The target is a cysteine-rich CPCC domain-containing protein from Campylobacterales, and the sequence used here may be just one domain of it. Its binding site combines a short helical stretch with several loops, presenting hydrophobic and aromatic side chains alongside polar groups and exposed backbone. The binder is a nanobody (VHH) of 118 residues, numbered sequentially along the chain instead of by an antibody convention. Every structure and every effect on binding described here is a computed prediction, with no measurement behind it.

The target sequence is: MSLALCFNCGNVKFGALCECDKCGIASTGDMDLDILFSDWHFSEDVLSKFGNVIVQIQQNTNDKNLAFWTFLKFISNEYPKILSIDVDERLVNEVEQILAELQIERFEIA

The starting nanobody is: QVQLQESGGGLVQPGGSLRLSCAASGSISSILATGWYRQVPGKERELVATIFRSGITYFADSARGRFTISRGNAKNTVYLQMNNLKPEDTAVYYCWSILKTNYEEPTWGQGTQVTVSS

Predicted structure:
């Protein structure tokens, strides 16, 4: 059984396409992201660090969708060879404001 | 059911290039991601690169900057372009795919030998 990031709560869950064992939420609806952020590509330690970033963002907002897009923008900014995305136009200003406020530090993934 | 066949391996001098191919057959519409692992005898397989259906790619640190991964127009073939090859790139390269129907058990090819030596 694979280990994977839960984008809803930051847990390292069992099964990339399965419900999170901590919060019960399943897939993001984007299977590529669910599989990318799994132990097929990253160590459990790195997945846990990605989870911590999600938790930090969620301290700034209760809006799960905003937190999700903010996390993706963080990854796109700091690890562009992993992911390059355009944030939903309706959210881009808030996403950038949260990232500017949090100043989340890049960490080494390899 | 999906079958994978690698090709393009061989002997090359340091600094040279090789292009590996992974041809898929069968129920290829079930493929979510295709990638490459490599294995030096006596060591664990290590991830090299992955390409997803959407075109998103991932590279292990050892491959970043020197290797590229792409999909052919027909979408049944994935290529690994390896440039500036080094002796430590010597390994058996395995194509692998994650399938929607059983994403916990990837499908593997038989492997192709890459040897980088003077």
């Amino acid at each position: 059984m694979s280990l994977a990031l839960c984008f809803n709560c930051g847990n390292v869950k069992f099964g990339a396409l399965c419900e999170c064992d901590k919060c019960g939420i399943a897939s993001t609806g984007d299977m590529d992201l669910d599989i990318l952020f799994s132990d097929w590509h990253f160590s459990e330690d790195v997945l846990s660090k990605f989870g911590n970033v999600i938790v930090q963002i969620q301290q700034n907002t209760n809006d799960k969708n905003l937190a999700f897009w903010t996390f993706l923008k963080f990854i796109s900014n700091e690890y562009p060879k992993i992911l390059s995305i355009d944030v939903d136009e309706r959210l881009v200003n808030e996403v950038e404001q949260i990232l500017a406020e949090l100043q989340i530090e890049r960490f080494e993934i390899a | 059911q999906v079958q994978l066949q690698e090709s393009g391996g061989g002997l090359v001098q340091p600094g040279g290039s090789l292009r590996l191919s992974c041809a898929a057959s069968g129920s290829i519409s079930s493929i979510l991601a295709t990638g490459w692992y490599r294995q030096v005898p006596g060591k664990e397989r290590e991830l090299v690169a992955t390409i997803f259906r959407s075109g998103i790619t991932y590279f292990a640190d050892s491959a970043r900057g020197r290797f590229t991964i792409s999909r052919g127009n027909a979408k049944n073939t994935v290529y690994l372009q390896m440039n500036n090859l080094k002796p430590e790139d010597t390994a058996v390269y395995y194509c692998w795919s994650i399938l929607k129907t059983n994403y916990e058990e990837p499908t593997w090819g038989q492997g192709t030998q890459v040897t980088v030596s003077s």

On the target, Met31, Asp32, Ile35 and Leu36 form the helical part of the site. Trp40, His41 and Phe42 follow in a loop, and further loops supply Met1, Ser2, Leu17, Lys81 and Ile82. In the starting model, the nanobody's CDR1 and CDR2 cover the helix, with CDR2 extending to His41 and Phe42, while CDR3 lies against Trp40 and reaches toward the target's N-terminus. Some framework residues also make contact. Each candidate is made from the best design so far and compared with it.

The first candidate, T50K, is predicted to bind far worse than the starting design. Thr50, in the nanobody's CDR2, rests against the target's His41 and forms a hydrogen bond with it. With lysine there, the model finds no reliable binding arrangement, so the new contacts cannot be read. A long, charged side chain is probably hard to accommodate where a compact one sits so close to the histidine ring. Threonine stays.

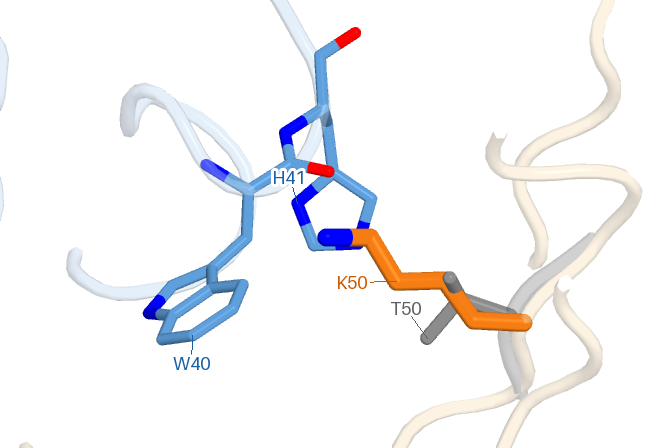
T50K is laid onto the earlier design's pose near target Trp40 and His41, with the old side chain in gray, the new one in orange and the target's residues in blue. Throughout, dashed lines are the polar contacts of just the one model drawn; the text goes by what most predictions agree on, which may be fewer bonds.

The swap F52D, also in CDR2, is expected to reduce affinity sharply. The original phenylalanine lies against Asp32, Ile35, Leu36 and His41 of the target, and the variant cannot be placed with any certainty. Aspartate would take away a nonpolar surface facing the helix and bring a negative charge close to Asp32. Either effect could be costly, and the swap is dropped.

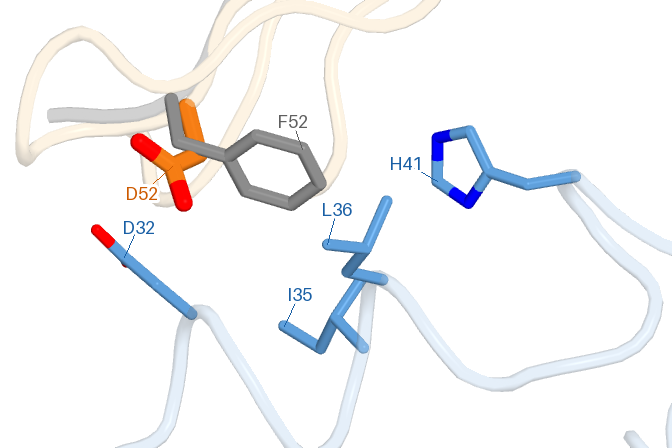
F52D is laid onto the earlier design's pose beside target Asp32, Ile35, Leu36 and His41.

For Y58K, predicted affinity is much lower. Tyr58 of CDR2 spreads its ring across the target's Leu36, His41, Phe42 and Ile82, and hydrogen-bonds to the backbone of His41. The lysine variant yields no dependable complex. A flexible chain ending in a charge is presumably a poor substitute for a flat ring on this largely hydrophobic patch, so tyrosine is retained.

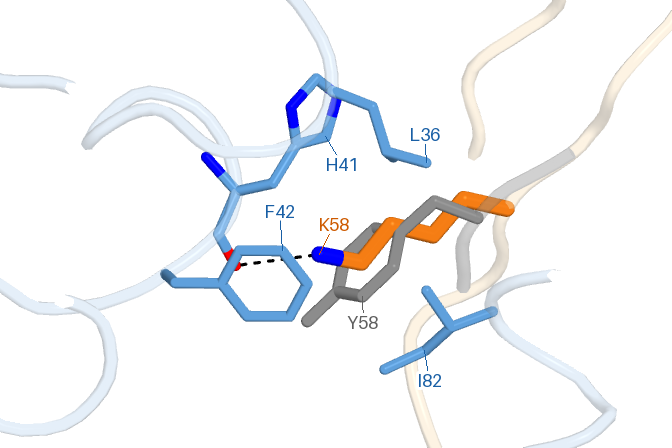
Y58K is shown with target Leu36, His41, Phe42 and Ile82.

F52N is predicted to bind far worse as well. The phenylalanine's contacts with the target helix and His41 again give way to an uncertain pose. Asparagine is about the size of aspartate but neutral, so repulsion from the target's Asp32 cannot explain both results. The likelier common cause is a small polar group facing Ile35 and Leu36, where it would shed water and find little to bond with. The starting design remains the best design so far.

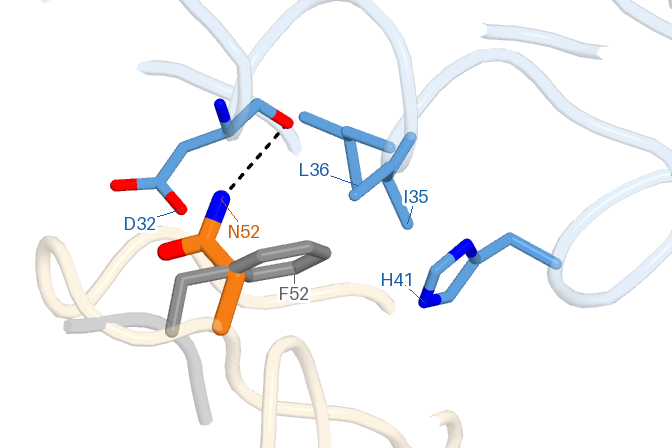
F52N is shown with target Asp32, Ile35, Leu36 and His41.

With T57V, predicted affinity is essentially unchanged. This CDR2 position only grazes the target's Lys81 and Ile82, whichever residue occupies it. Valine has nearly the shape of threonine, with a methyl group in place of the hydroxyl, and that difference seems to matter little at the edge of the site. The swap is not carried forward.

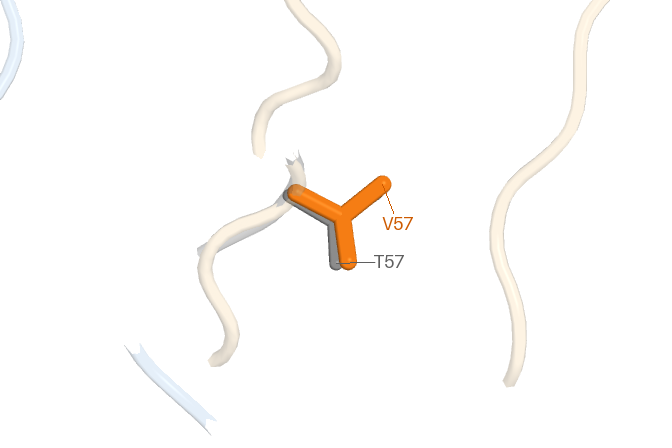
T57V is shown with no target residue near enough to be drawn.

The candidate Y58L is expected to reduce affinity greatly. The model no longer settles on a binding mode once the tyrosine's contacts with target Leu36, His41, Phe42 and Ile82 are disturbed. Leucine is hydrophobic, yet it fares much as lysine does. The position therefore seems to call for something more specific, perhaps the breadth of the ring, its hydrogen-bonding hydroxyl, or both. Tyr58 stays.

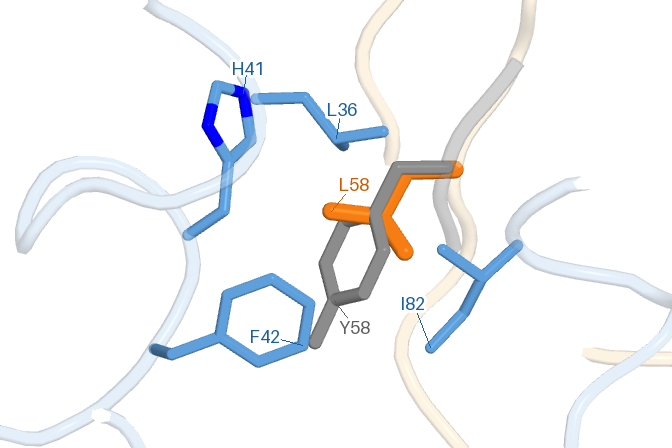
Y58L is shown against target Leu36, His41, Phe42 and Ile82.

S54G is predicted to bind about as well as the best design so far. Ser54 in CDR2 hydrogen-bonds to the target's Asp32 through both its side chain and its backbone. Glycine keeps the backbone bond, and the nanobody's Ile56 comes into contact with Asp32. The serine hydroxyl thus appears dispensable, or its loss is offset by the new contact. With nothing gained, serine is kept.

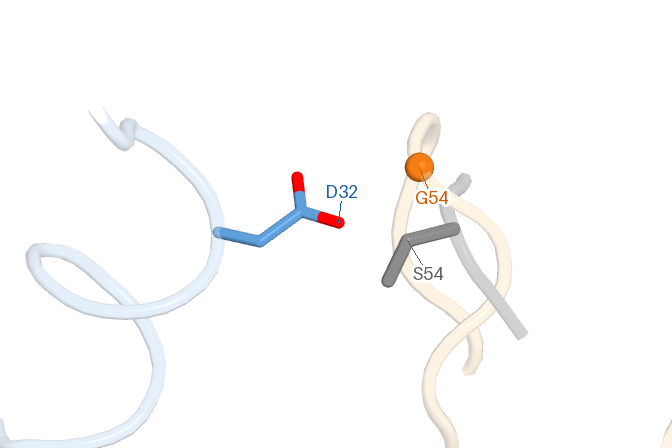
S54G is shown next to target Asp32.

The swap F52L is expected to enhance affinity. Leucine maintains the phenylalanine's contacts with the target's Asp32, Ile35 and Leu36 but no longer reaches His41. A hydrogen bond from the framework residue Tyr37 to the backbone of target Trp40 also disappears, so the contacts alone do not explain the gain. Taken with the aspartate and asparagine results, it suggests that position 52 needs a nonpolar side chain, and that a branched aliphatic one may fit the helix more comfortably than a ring. This candidate becomes the best design so far.

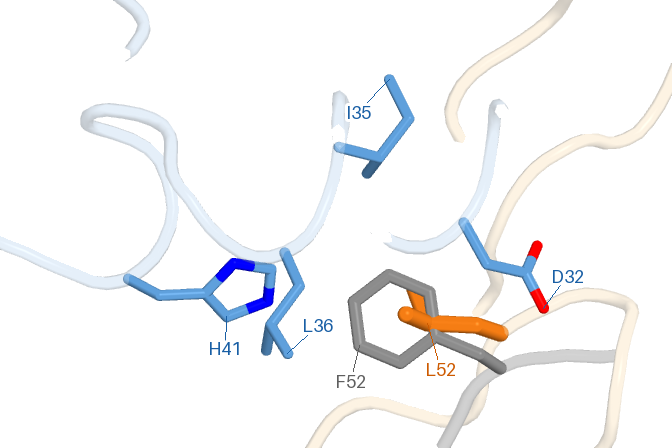
F52L is shown with target Asp32, Ile35, Leu36 and His41.

Y103M, in CDR3, is predicted to bind worse than the F52L design. Tyrosine here touches the target's Gly15 and Leu17, whereas methionine touches Leu17 and Ile35. The neighboring nanobody residue, Glu104, meanwhile loses its hydrogen bonds to the side chain and backbone of target Ser2. The cost may lie in that disturbance of the loop more than in the methionine's own contacts. The swap is set aside.

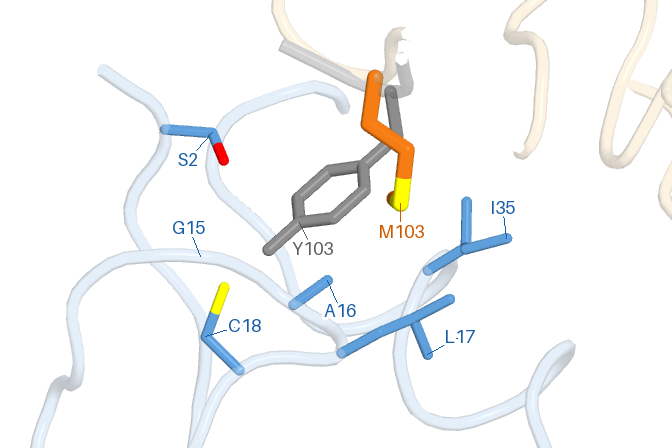
Y103M is shown among target Ser2, Gly15, Ala16, Leu17, Cys18 and Ile35.

For Y103G, predicted affinity is higher. Glycine gives up the tyrosine's contacts with target Gly15 and Leu17 and makes no lasting ones of its own. The nanobody's Glu104, however, now lies against target Ala16 and hydrogen-bonds to the backbone of Ala16 and Leu17. In exchange, Glu104 loses its bond to the Ser2 backbone, Tyr58 loses its bond to the His41 backbone, and Leu32 of CDR1 leaves target Ile35. A plausible reading is that glycine offers room or flexibility that neither tyrosine nor methionine provides, letting Glu104 reach the target loop. Y103G joins F52L in the best design so far.

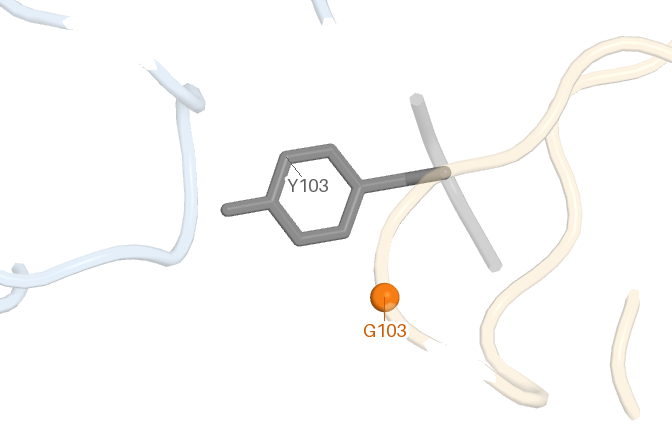
Y103G is shown with the old binder laid onto the new pose and no target residue close enough to be drawn.

P106E is predicted to bind better than that design. Both proline and glutamate at this CDR3 position lie against the target's Trp40, and the differences appear elsewhere. The nanobody's Leu32 returns to Ile35, Tyr58 regains its bond to the His41 backbone, and Glu104 regains its bond to the Ser2 backbone while easing away from close packing with Ala16. Proline restricts the backbone, so removing it may let CDR3 settle, while the methylene groups of glutamate still cover the tryptophan. Whether the charge itself helps is not established. The best design so far now carries F52L/Y103G/P106E.

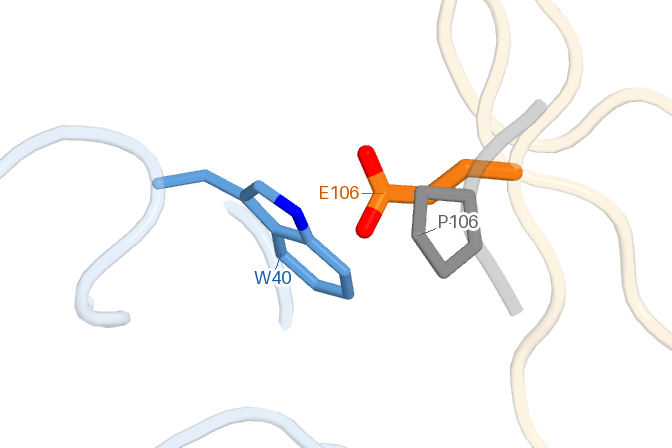
P106E is shown beside target Trp40.

The conservative swap T50S is expected to reduce affinity. Serine preserves the hydrogen bond to the target's His41 but, lacking threonine's methyl group, loses the close packing against it. The nanobody's Tyr58 also loses its bond to the His41 backbone, and Glu106 leaves Trp40. New contacts, from Tyr37 to the Trp40 backbone and from Ile98 to target Ile35, apparently do not compensate. With lysine seemingly too long and serine too small, threonine looks well matched to this spot and is kept.

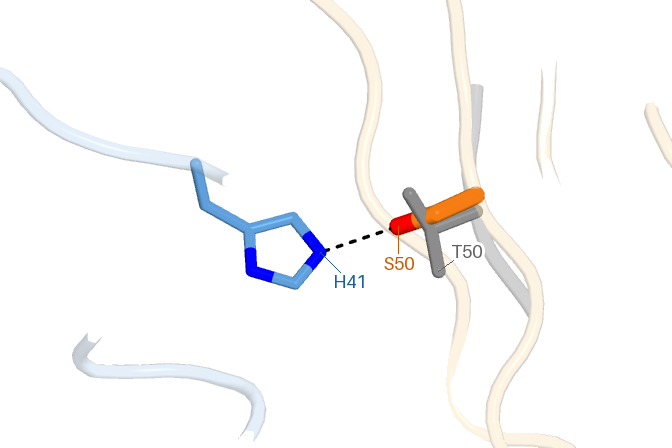
T50S is shown next to target His41.

With I56Y, predicted affinity is lower. Ile56 in CDR2 only brushes the target's Asp32, Leu36, Ile82 and Leu83, while tyrosine hydrogen-bonds to the backbone of Ile82 and Leu83. Tyr58 gains contact with Ile82, and Tyr37 bonds to the Trp40 backbone. However, the nanobody's Leu52 loses Leu36, Tyr58 loses its bond to His41, and Glu106 loses Trp40. The framework's Arg64 also ends up near target Lys81, pairing like charges. The larger residue seems to win bonds at the rim by unsettling the center, and it is not adopted.

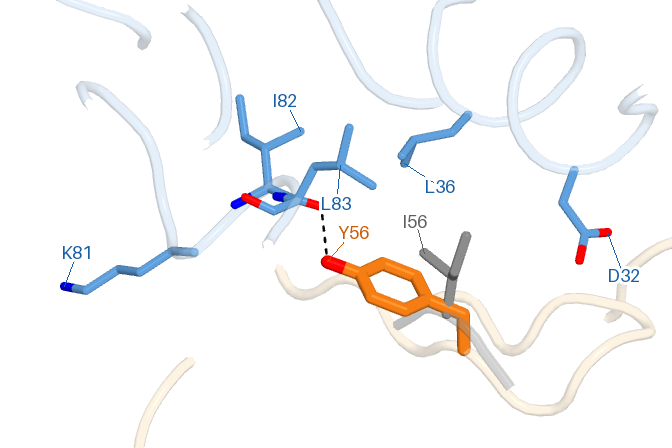
I56Y is shown with target Asp32, Leu36, Lys81, Ile82 and Leu83.

The candidate E104P is predicted to bind far worse. Glu104 of CDR3 hydrogen-bonds to the target's Ser2 side chain and to the backbone of Ser2 and Ala16, and it also lies against Trp40. Proline touches Leu17 and Trp40 but makes none of those bonds. The nanobody's Ile98 picks up Ile35 and Glu106 forms a hydrogen bond to Trp40, evidently without making up the difference. The loss of a polar anchor probably explains the large drop, though a stiffer loop may contribute. Glutamate stays.

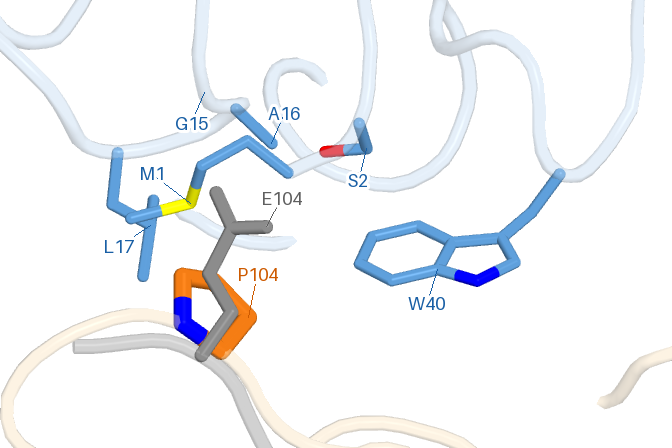
E104P is shown among target Met1, Ser2, Gly15, Ala16, Leu17 and Trp40.

I98E is expected to reduce affinity steeply. Ile98 in CDR3 sits against the target's Trp40, and with glutamate in its place the model gives no trustworthy complex. Glutamate is accepted beside the same tryptophan at position 106, so the surroundings must be considered too. Position 98 may be more enclosed, making it costly to strip water from a carboxylate. Isoleucine is retained.

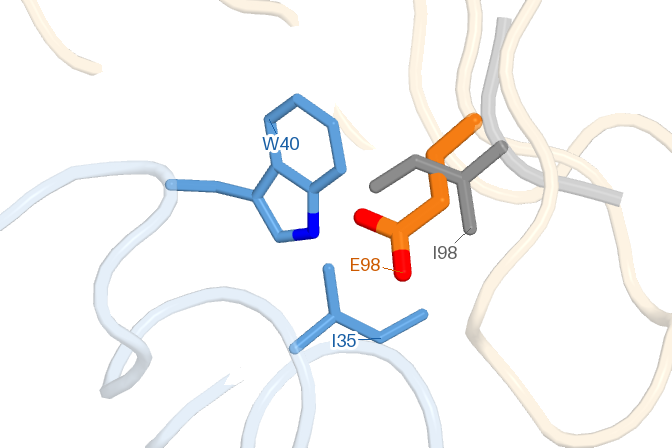
I98E is shown near target Ile35 and Trp40.

For Y58V, predicted affinity is lower than that of the best design so far. Valine still touches the target's His41 but loses the tyrosine's contacts with Leu36 and Phe42 and its bond to the His41 backbone. The nanobody's Ile98 gains Ile35, and Glu106 bonds to Trp40. The drop is milder than with lysine or leucine, but those were tried in the starting design, so the comparison is not direct. All three results point to the value of tyrosine's reach and hydrogen bonding, and it stays.

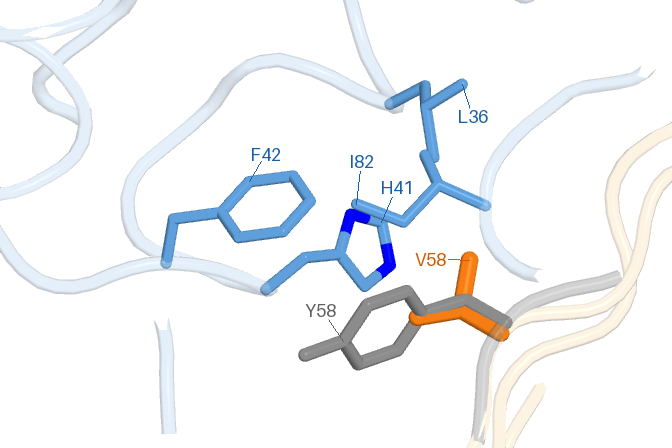
Y58V is shown with target Leu36, His41, Phe42 and Ile82.

K100L leaves predicted affinity about where it was. Lys100 in CDR3 rests against the target's Met31, whereas leucine loses that contact and only skims Leu17. Neither the charge nor the contact with Met31 seems decisive here, and the swap is not taken up.

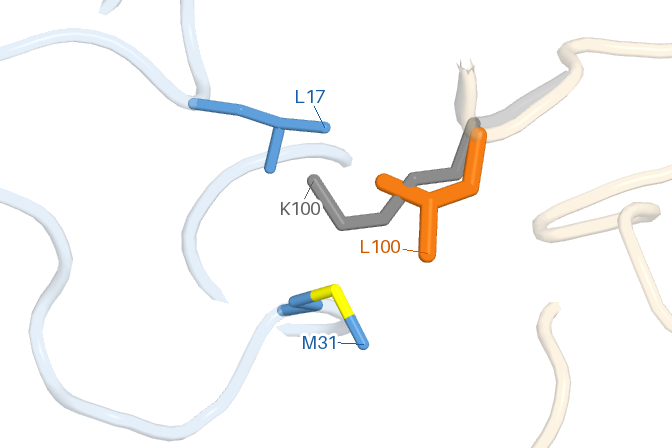
K100L is shown with target Leu17 and Met31.

The best design overall carries F52L/Y103G/P106E. It is predicted to bind far better than the starting nanobody, and its interface is modelled with confidence.

Its sequence is: QVQLQESGGGLVQPGGSLRLSCAASGSISSILATGWYRQVPGKERELVATILRSGITYFADSARGRFTISRGNAKNTVYLQMNNLKPEDTAVYYCWSILKTNGEEETWGQGTQVTVSS

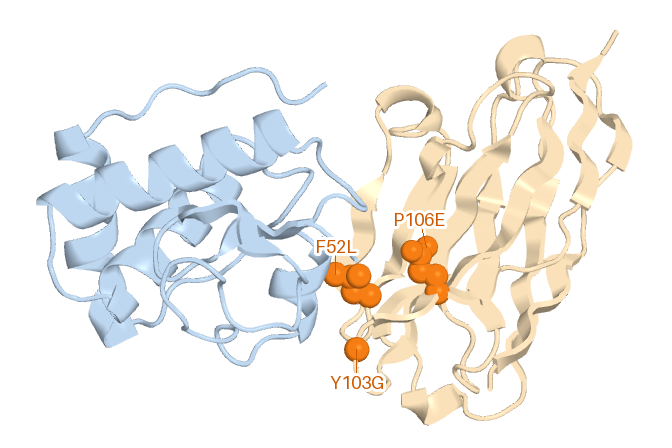
The whole final complex is shown with the target in pale blue, the binder in pale orange and the side chains of F52L/Y103G/P106E as orange spheres.

For this target, the predictions favor a binder that covers the helix and the adjoining aromatic loop with closely fitted side chains. In CDR2, that means a nonpolar residue at 52, preferably leucine, against target Ile35 and Leu36, threonine at 50 to both touch and hydrogen-bond with His41, and tyrosine at 58 to span Leu36, His41 and Phe42. In CDR3, they favor isoleucine at 98 against Trp40 and glutamate at 104 to bond with Ser2 and the Ala16 backbone, supported by glycine at 103 and glutamate in place of proline at 106. Binder positions 54, 57 and 100 tolerate the swaps tried. The changes to avoid are lysine or serine at 50, small polar residues at 52, a bulky ring at 56, loss of the tyrosine at 58, negative charge at 98, methionine at 103 and proline at 104. An added contact at the rim is not expected to help if it disturbs the fit around the target's Leu36, Trp40 and His41.